How can a small helical protein grip a surface where greasy side chains lie among charged and polar ones? This site on phosphoglycolate phosphatase from Hydrogenothermaceae mixes leucines, prolines and aromatic rings with lysines, glutamates and asparagines. A binder must cover nonpolar surface while leaving polar groups either a partner or access to water.

The target sequence: MRHLELYIFDLDGTLLDSGKDIALAANYAFEKLNLKTFSEEEIISKVGYGAKKLIEDLIPEYPQEIKDKALEYFKEFYYSNPVIYSKLYDGAEETLKKLKELSKKVAVVTNKYEALSTEILKKLNVIDYIDLVVGADTTSEKKPHPLPVFYTLEKLKSDKDKSIIIGDSETDVLTGKNAGIKTALVLQGYGNKDLALSLNPDYVLDSLKFI

The starting minibinder, 77 residues long: MLSESAKKVKEALEKYKKIMKENPGLTKEELLEIREAFAKVNHEAYDESRKNGESLSEIFKAVKEFIDFFLEVMKKK

Structure prediction before any mutation:
């Protein structure tokens, strides 16, 4: 890893322990619509492909109109309450600070919306370590499509051969493989580790401290 | 009219989807080889279209379709 110049981090489950806030926002939306709520564990198991997919996977039996309304309430709550329980994973701030001190480029590429992601990183006092935030709405495609990575490479003038994507789920490993950059799986967070490992990440790390 | 690069990616999509559909006994290793083969075509097409100033939209649509199908198949393994 010493020769790498660009470090691309996932947010939820990688830098950010956000499961409680995601679950709170989802259940707020369901309560507003007089729908069944879900346990935190059930909701977290479906995180990784963005809020729209999360809602659709939790209430697949309802009409699209209801799913769309739930997504609207989810966004309303979460944008108003971006950090209630969320915190950085152990080693996240230390690692971001170290990369900054080494003059490495740091990006966040997430399936969370860009504005929400940026606000959370500001509230947690780590935005200054991050050169670029790419959210689910920043480009026309989101992870595991490679476009968010191609966009990042262009904006930060970085070479594929000197770049790595780091995340907790199969989404990140597949994104890196689809973009032709190195991949690291962190054994924390919410992702399906069996599937993620089966995609043959280049590195497997117990925590962000080992970056 | 599709660029030559977009045609290549769409042809690769149809080829590899057909192989995965018609061969449910493919191992995880064989599926990963298929993904790698498609990714190579996609990488080359992306680079060429960017160099030539061509639209990327049809390439991206084909890539998204491949990814969605590949993940569906891999999750069943």
């Amino acid at each position: 890893m010493r020769h790498l110049e660009l470090y691309i981090f996932d947010l939820d489950g990688t830098l950010l322990d956000s499961g409680k806030d995601i679950a709170l926002a989802a259940n707020y939306a369901f309560e507003k619509l007089n729908l069944k709520t879900f346990s935190e564990e059930e909701i977290i198991s479906k995180v990784g492909y963005g809020a729209k997919k999360l809602i659709e996977d939790l209430i697949p039996e309802y009409p699209q109109e209801i799913k769309d309304k739930a997504l609207e309430y989810f966004k309303e709550f979460y944008y108003s309450n971006p950090v209630i329980y969320s915190k950085l994973y152990d080693g996240a701030e230390e690692t971001l600070k170290k990369l900054k001190e080494l003059s490495k480029k740091v990006a966040v590429v997430t399936n969370k919306y860009e504005a929400l992601s940026t606000e959370i990183l500001k509230k947690l006092n780590v935005i200054d370590y991050i050169d670029l935030v790419v959210g689910a709405d920043t480009t026309s495609e989101k992870k595991p499509h490679p476009l968010p990575v191609f966009y990042t490479l262009e904006k930060l003038k970085s070479d594929k051969d000197k770049s790595i994507i780091i995340g907790d789920s199969e989404t990140d490993v597949l994104t890196g493989k689809n973009a032709g950059i190195k991949t690291a799986l962190v054994l924390q967070g919410y992702g399906n580790k069996d599937l993620a490992l089966s995609l043959n990440p280049d590195y497997v790390l117990d925590s962000l401290k080992f970056i | 009219m599709l660029s030559e690069s977009a045609k290549k990616v769409k042809e690769a999509l149809e080829k590899y989807k057909k192989i995965m559909k018609e061969n449910p006994g493919l191992t995880k290793e064989e599926l990963l080889e298929i993904r790698e083969a498609f990714a190579k075509v996609n990488h080359e097409a992306y680079d060429e279209s960017r160099k030539n100033g061509e639209s990327l939209s049809e390439i991206f649509k084909a890539v998204k379709e491949f990814i969605d199908f590949f993940l569906e198949v891999m999750k069943k393994k």

All structures and binding effects here are computed predictions, and experiments might show something different. The binder meets the target with its second and third helices. Each variant edits the template, meaning the best binder so far.

What happens with I67G/L71I, in the binder's third helix?

Prediction: The pair is predicted to weaken binding greatly. In the template, I67 rests against target P144 and N178, and L71 against target Y49 and L174. The variant cannot be placed reliably. Glycine removes a side chain and tends to loosen helices, a plausible cause, though the two edits are not tested apart.

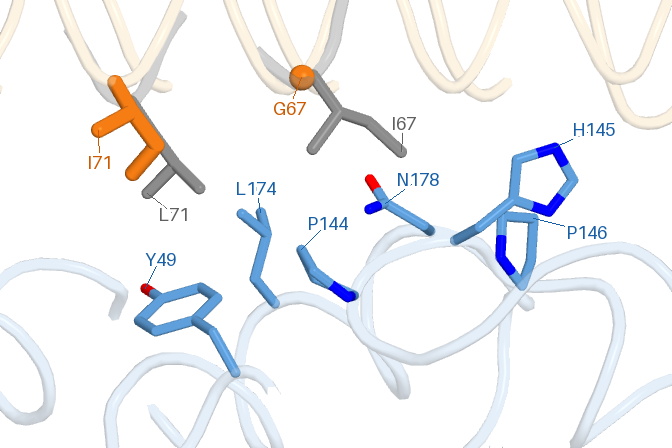
I67G/L71I laid onto the template's pose near target Y49, P144, L174 and N178, with old side chains gray, new ones orange and target residues blue. The close-ups each come from a single predicted structure, whose polar contacts are dashed; the text goes by what most predictions agree on, which may be fewer bonds.

How does the same helix respond to F60Y/I67V/K75W?

Prediction: The calculation strongly disfavors this variant and finds no dependable binding arrangement. The edits disturb sites all along the helix: F60 lies on target H145 and L147, I67 on target P144 and N178, and K75 on target L195. An added hydroxyl, a shortened branch or a bulky indole could each spoil the fit.

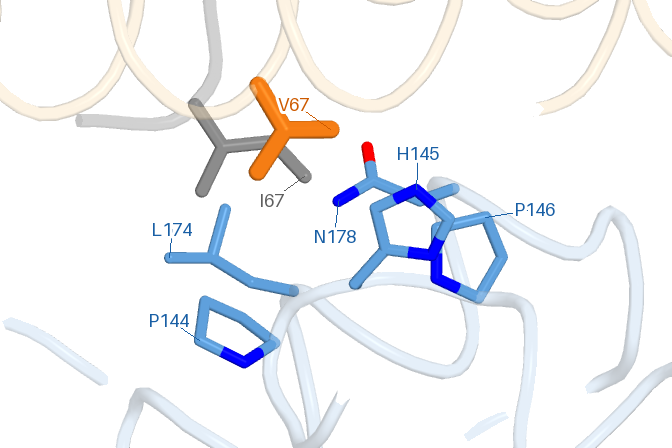
I67V beside target P144, H145, P146, L174 and N178.

What does R35K/I67F do, with an edit in each contacting helix?

Prediction: It is predicted to destabilize the complex severely. R35 normally lies along target L174 and K177, but the variant's contacts are too uncertain to describe. Smaller and larger replacements for binder I67 have now accompanied large losses. That suggests a size-sensitive spot beside target P144, although other edits are present each time.

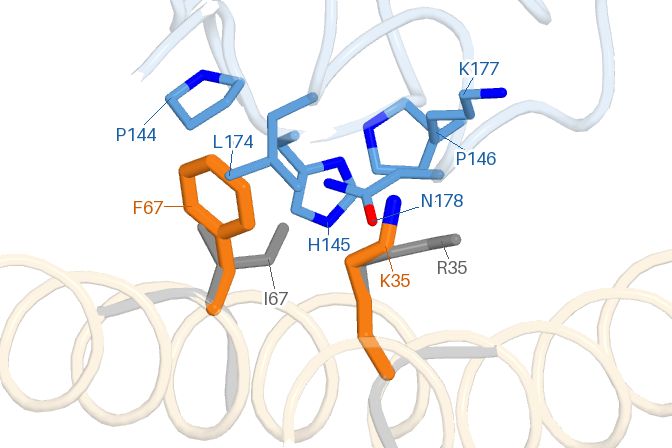
R35K/I67F superimposed on the template's pose, with target P144, L174, K177 and N178.

What follows from H43N/D47Y in the second helix?

Prediction: These edits are predicted to boost binding greatly, and both enter the template. H43 hydrogen-bonds to the backbone of target N178 and G180. N43 keeps the first of those bonds, adds one to target K160 and rests on target F150. Where D47 only grazes target K160, Y47 packs against it, as a ring can against lysine's hydrocarbon stem.

Nearby, binder R35 gains hydrogen bonds to target N178 and the K177 backbone, and binder A39 settles on target N178. The helix seems to sit better, but neither edit alone can be credited.

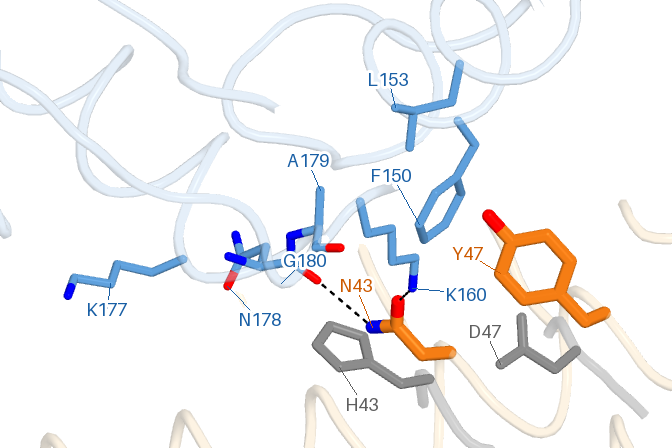
H43N/D47Y among target F150, K160, N178 and G180.

How does I67V/F70Y fare on this template?

Prediction: It is predicted to be highly damaging, and no trustworthy pose emerges. In the template, I67 contacts target P144 and H145, while F70 covers target L174 and L199. Valine may leave a gap, and tyrosine may push a hydroxyl against leucines that offer it no side-chain partner.

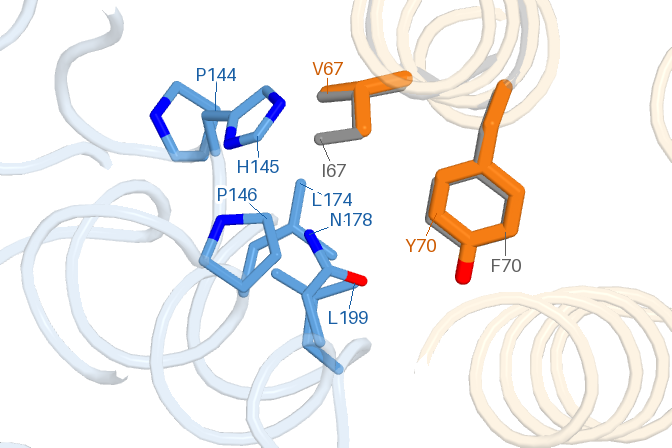
I67V/F70Y laid onto the template's pose beside target P144, H145, L174 and L199.

What is the effect of E36V/Y46D?

Prediction: The pair is predicted to diminish binding sharply. Y46 covers target L147 and F150, whereas D46 has no lasting contact; a short, charged side chain is probably a poor match for that greasy patch. The binder also adopts a different pose, in which position 36 goes from brushing target K177 to resting on target L187.

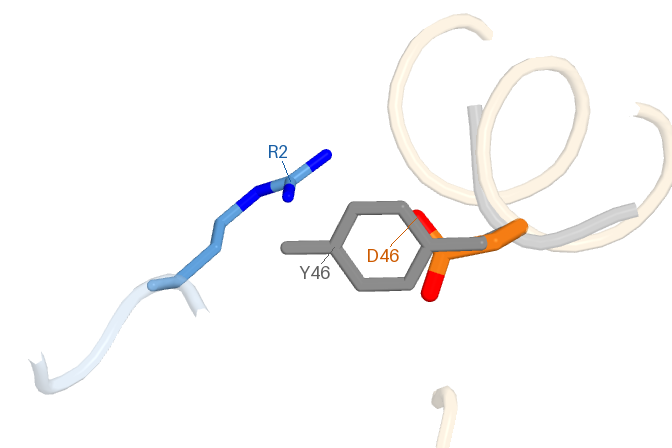
Y46D, with the old binder laid onto the new pose and target R2 drawn.

What comes of L32V/N42Q/M74I?

Prediction: The calculation favors the combination, which becomes the template. N42 only skims target P146 and F150, but the longer Q42 hydrogen-bonds to the backbone of target N178. I74 packs against target L195, which methionine merely brushes, while the smaller V32 loosens the contact with target L199.

Binder K64 now meets target E141, and binder K75 hydrogen-bonds to target Y49. The gains apparently outweigh the lost bond from binder R35 to the target K177 backbone and the lost packing of binder A39 and N43.

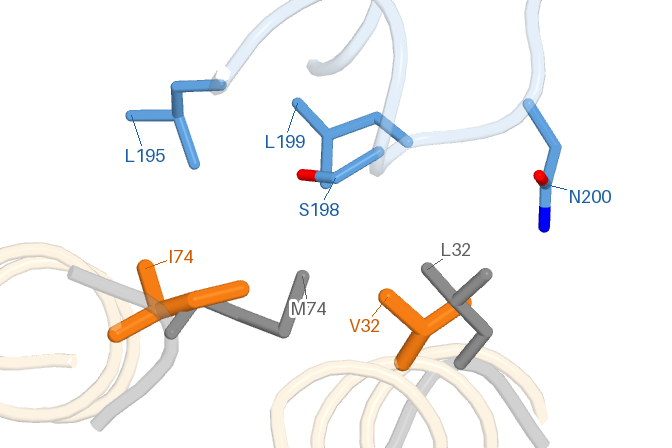
L32V and M74I near target L195, S198, L199 and N200.

How does a larger ring behave in Y47W?

Prediction: This edit is predicted to weaken binding. Tyrosine lies against target K160, whereas tryptophan lies against target F150. Elsewhere, binder V32 gains contact with target L199 and binder K64 leaves target E141. The bigger ring may shift the binder into a less suitable fit.

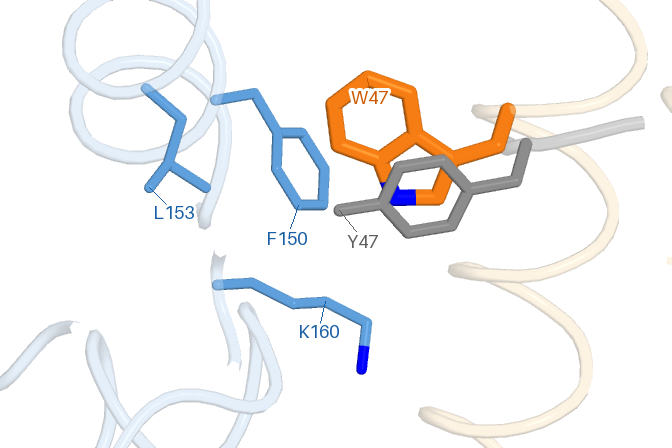
Y47W with target F150, L153 and K160.

What happens with R35F/L71P?

Prediction: The variant is predicted to destabilize the complex greatly. F35 still lies on target L174 and K177 and also touches N178, but it cannot make arginine's hydrogen bond to that asparagine. P71 gives up leucine's contacts with target Y49 and L174. Proline may also distort the third helix, which would fit binder F70 leaving target L199 and binder K75 losing its bond to target Y49.

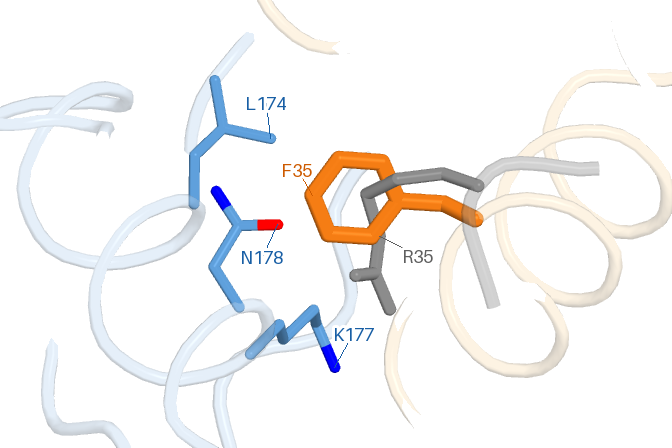
R35F beside target L174, K177 and N178.

How does the interface respond to N43V/Y46W?

Prediction: The pair is strongly disfavored by the calculation. Position 43 makes only glancing contacts both before and after, and W46 keeps tyrosine's contact with target F150 while adding L147. Binder R35 does lose its hydrogen bond to target N178, but the contacts do not readily explain so large a drop.

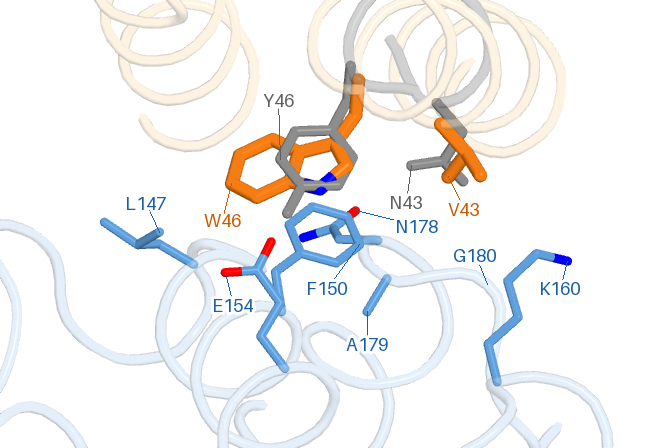
N43V/Y46W near target L147, F150, K160 and N178.

What does R35Y/Y47I/F60G do?

Prediction: It is predicted to diminish binding. Y35 retains the hydrogen bond to target N178 and adds one to the target L174 backbone. However, I47 scarcely reaches target K160, and G60 keeps its backbone bond to target H145 but loses the ring's packing on target H145 and L147. These losses, with those of the binder's K64 contact and K75 hydrogen bond, probably outweigh the gains.

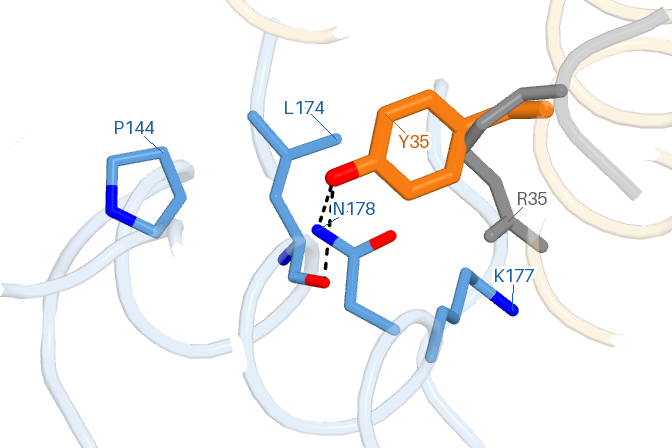
R35Y among target P144, L174, K177 and N178.

What changes when K75Y puts a ring near the binder's end?

Prediction: The edit is predicted to be tolerated, with little change, and the template keeps lysine. Y75 preserves the hydrogen bond to target Y49 and the contact with target L195, adding a bond to target E170 and packing on Y49. Binder F70 and L71 lose packing on target leucines, which may cancel the benefit.

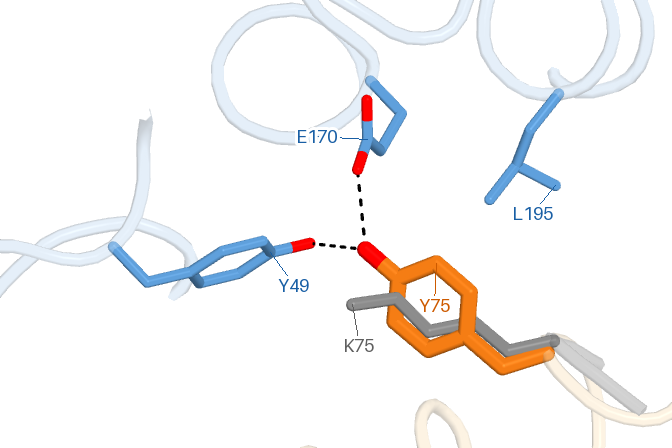
K75Y with target Y49, E170 and L195.

How does Y46M/K75H fare?

Prediction: Together these edits are predicted to be very damaging. M46 still touches target F150, though without an aromatic face. H75 hydrogen-bonds to target Y49 and E170 but leaves target L195, and the salt bridge from binder R50 to target E154 disappears. Any of these losses could contribute.

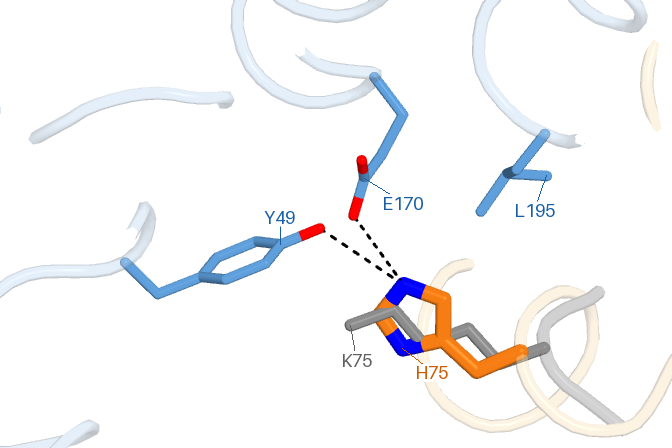
K75H beside target Y49, E170 and L195.

What is the effect of adding a negative charge with A37E?

Prediction: Binding is predicted to stay about the same, and the edit is not carried forward. Neither alanine nor glutamate makes a persistent target contact from this second-helix position, so the charge presumably stays in water.

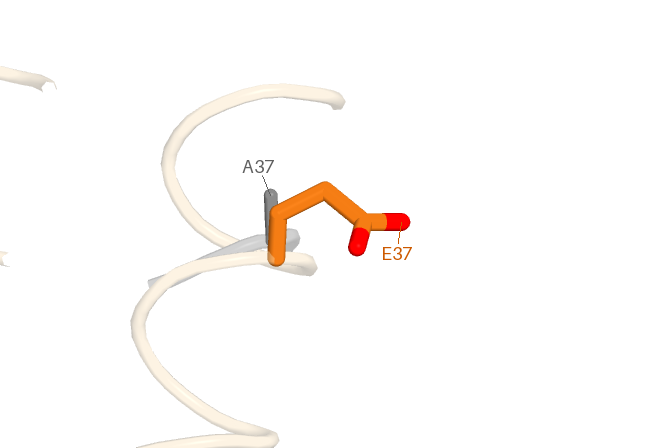
A37E, with no target residue close enough to draw.

What about removing a positive charge with R35Q?

Prediction: This edit is predicted to strengthen binding, and it joins the template. Glutamine keeps arginine's packing on target L174 and K177 and its hydrogen bond to target N178. Binder E36 gains a salt bridge with target K177, while binder V32 and N43 settle on target L199 and F150 respectively; binder K64 leaves target E141. A neutral amide plausibly does the same job without placing a positive charge beside the target lysine.

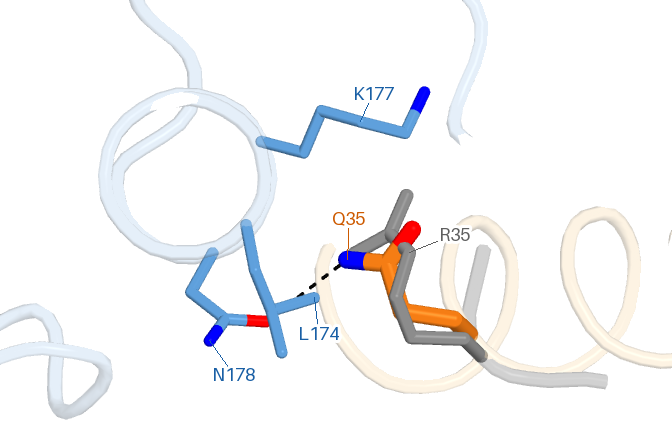
R35Q near target L174, K177 and N178.

How does exchanging one basic residue for another, K75R, affect the complex?

Prediction: The calculation shows no clear preference, so K75 stays. Arginine keeps the hydrogen bond to target Y49 and forms a salt bridge with target E170, but no longer rests on target L195. The trade appears roughly even.

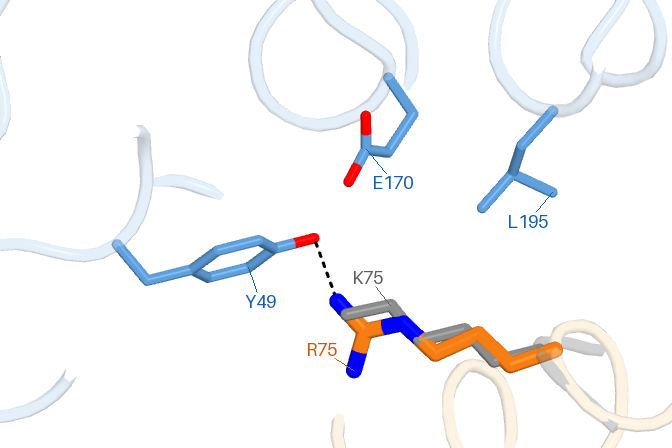
K75R among target Y49, E170 and L195.

What comes of V32L/Y46N?

Prediction: The pair is predicted to destabilize the complex. L32 still contacts target L199, and N46 still contacts target F150, though a small amide probably covers it less well than a ring. Farther away, binder E36 loses its salt bridge, I74 its contact with target L195, and K75 its bond to target Y49. Either edit might cause these shifts.

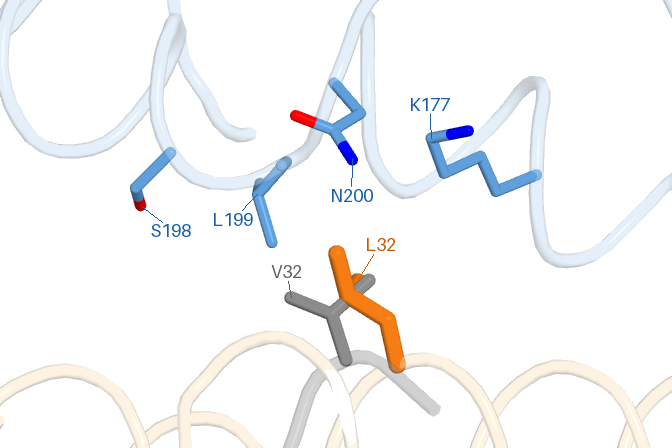
V32L beside target K177, S198, L199 and N200.

What happens with Q42I/Y47M?

Prediction: These edits are predicted to be tolerated without a clear gain, and the template is unchanged. I42 exchanges glutamine's bond to the target N178 backbone for packing on target F150. Y47 has only light contacts in this template, so M47 may sacrifice little by having no steady partner. Binder A39 meets target N178 and binder N43 bonds to target K160, perhaps in compensation.

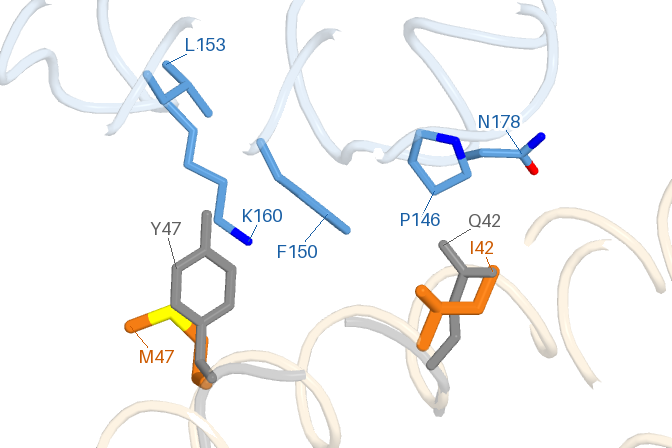
Q42I/Y47M with target P146, F150, L153, K160 and N178.

The best design carries L32V/R35Q/N42Q/H43N/D47Y/M74I. It has a confidently modelled interface and is strongly favored over the starting binder by the calculation.

Its sequence: MLSESAKKVKEALEKYKKIMKENPGLTKEELVEIQEAFAKVQNEAYYESRKNGESLSEIFKAVKEFIDFFLEVIKKK

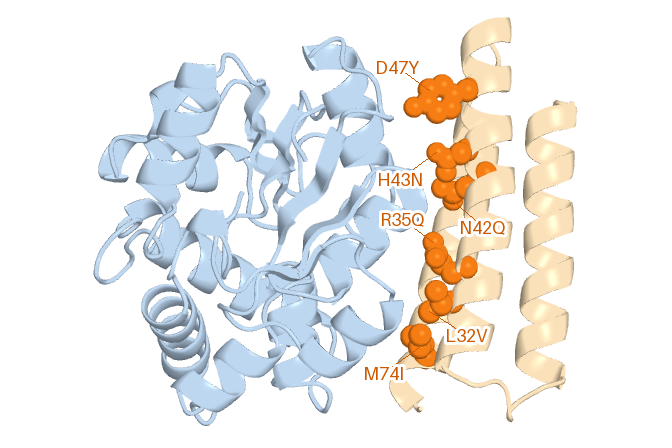
The whole final complex, with the target pale blue, the binder pale orange and side chains that differ from the start as orange spheres.

For this target, the predictions favor a hydrophobic ridge along the binder's third helix. F60, V63 and I67 cover the target stretch from P144 to L147, while F70, L71 and I74 cover target Y49, L174, L195 and L199. Binder position 75 accepts lysine, arginine or tyrosine, all able to hydrogen-bond to target Y49.

On the second helix, they favor the neutral amides Q35, Q42 and N43 around target N178, flanked by salt bridges from binder E36 to target K177 and binder R50 to target E154. Binder Y46 covers target F150. Glutamine at 35 has the most direct support, since it is tested alone, whereas positions 42 and 47 also accept isoleucine and methionine together.

The predictions argue against glycine or proline in the ridge, tryptophan at 47, and replacing binder I67 or Y46. Apart from the tryptophan, these cautions rest on combined edits, so each position's share remains an inference.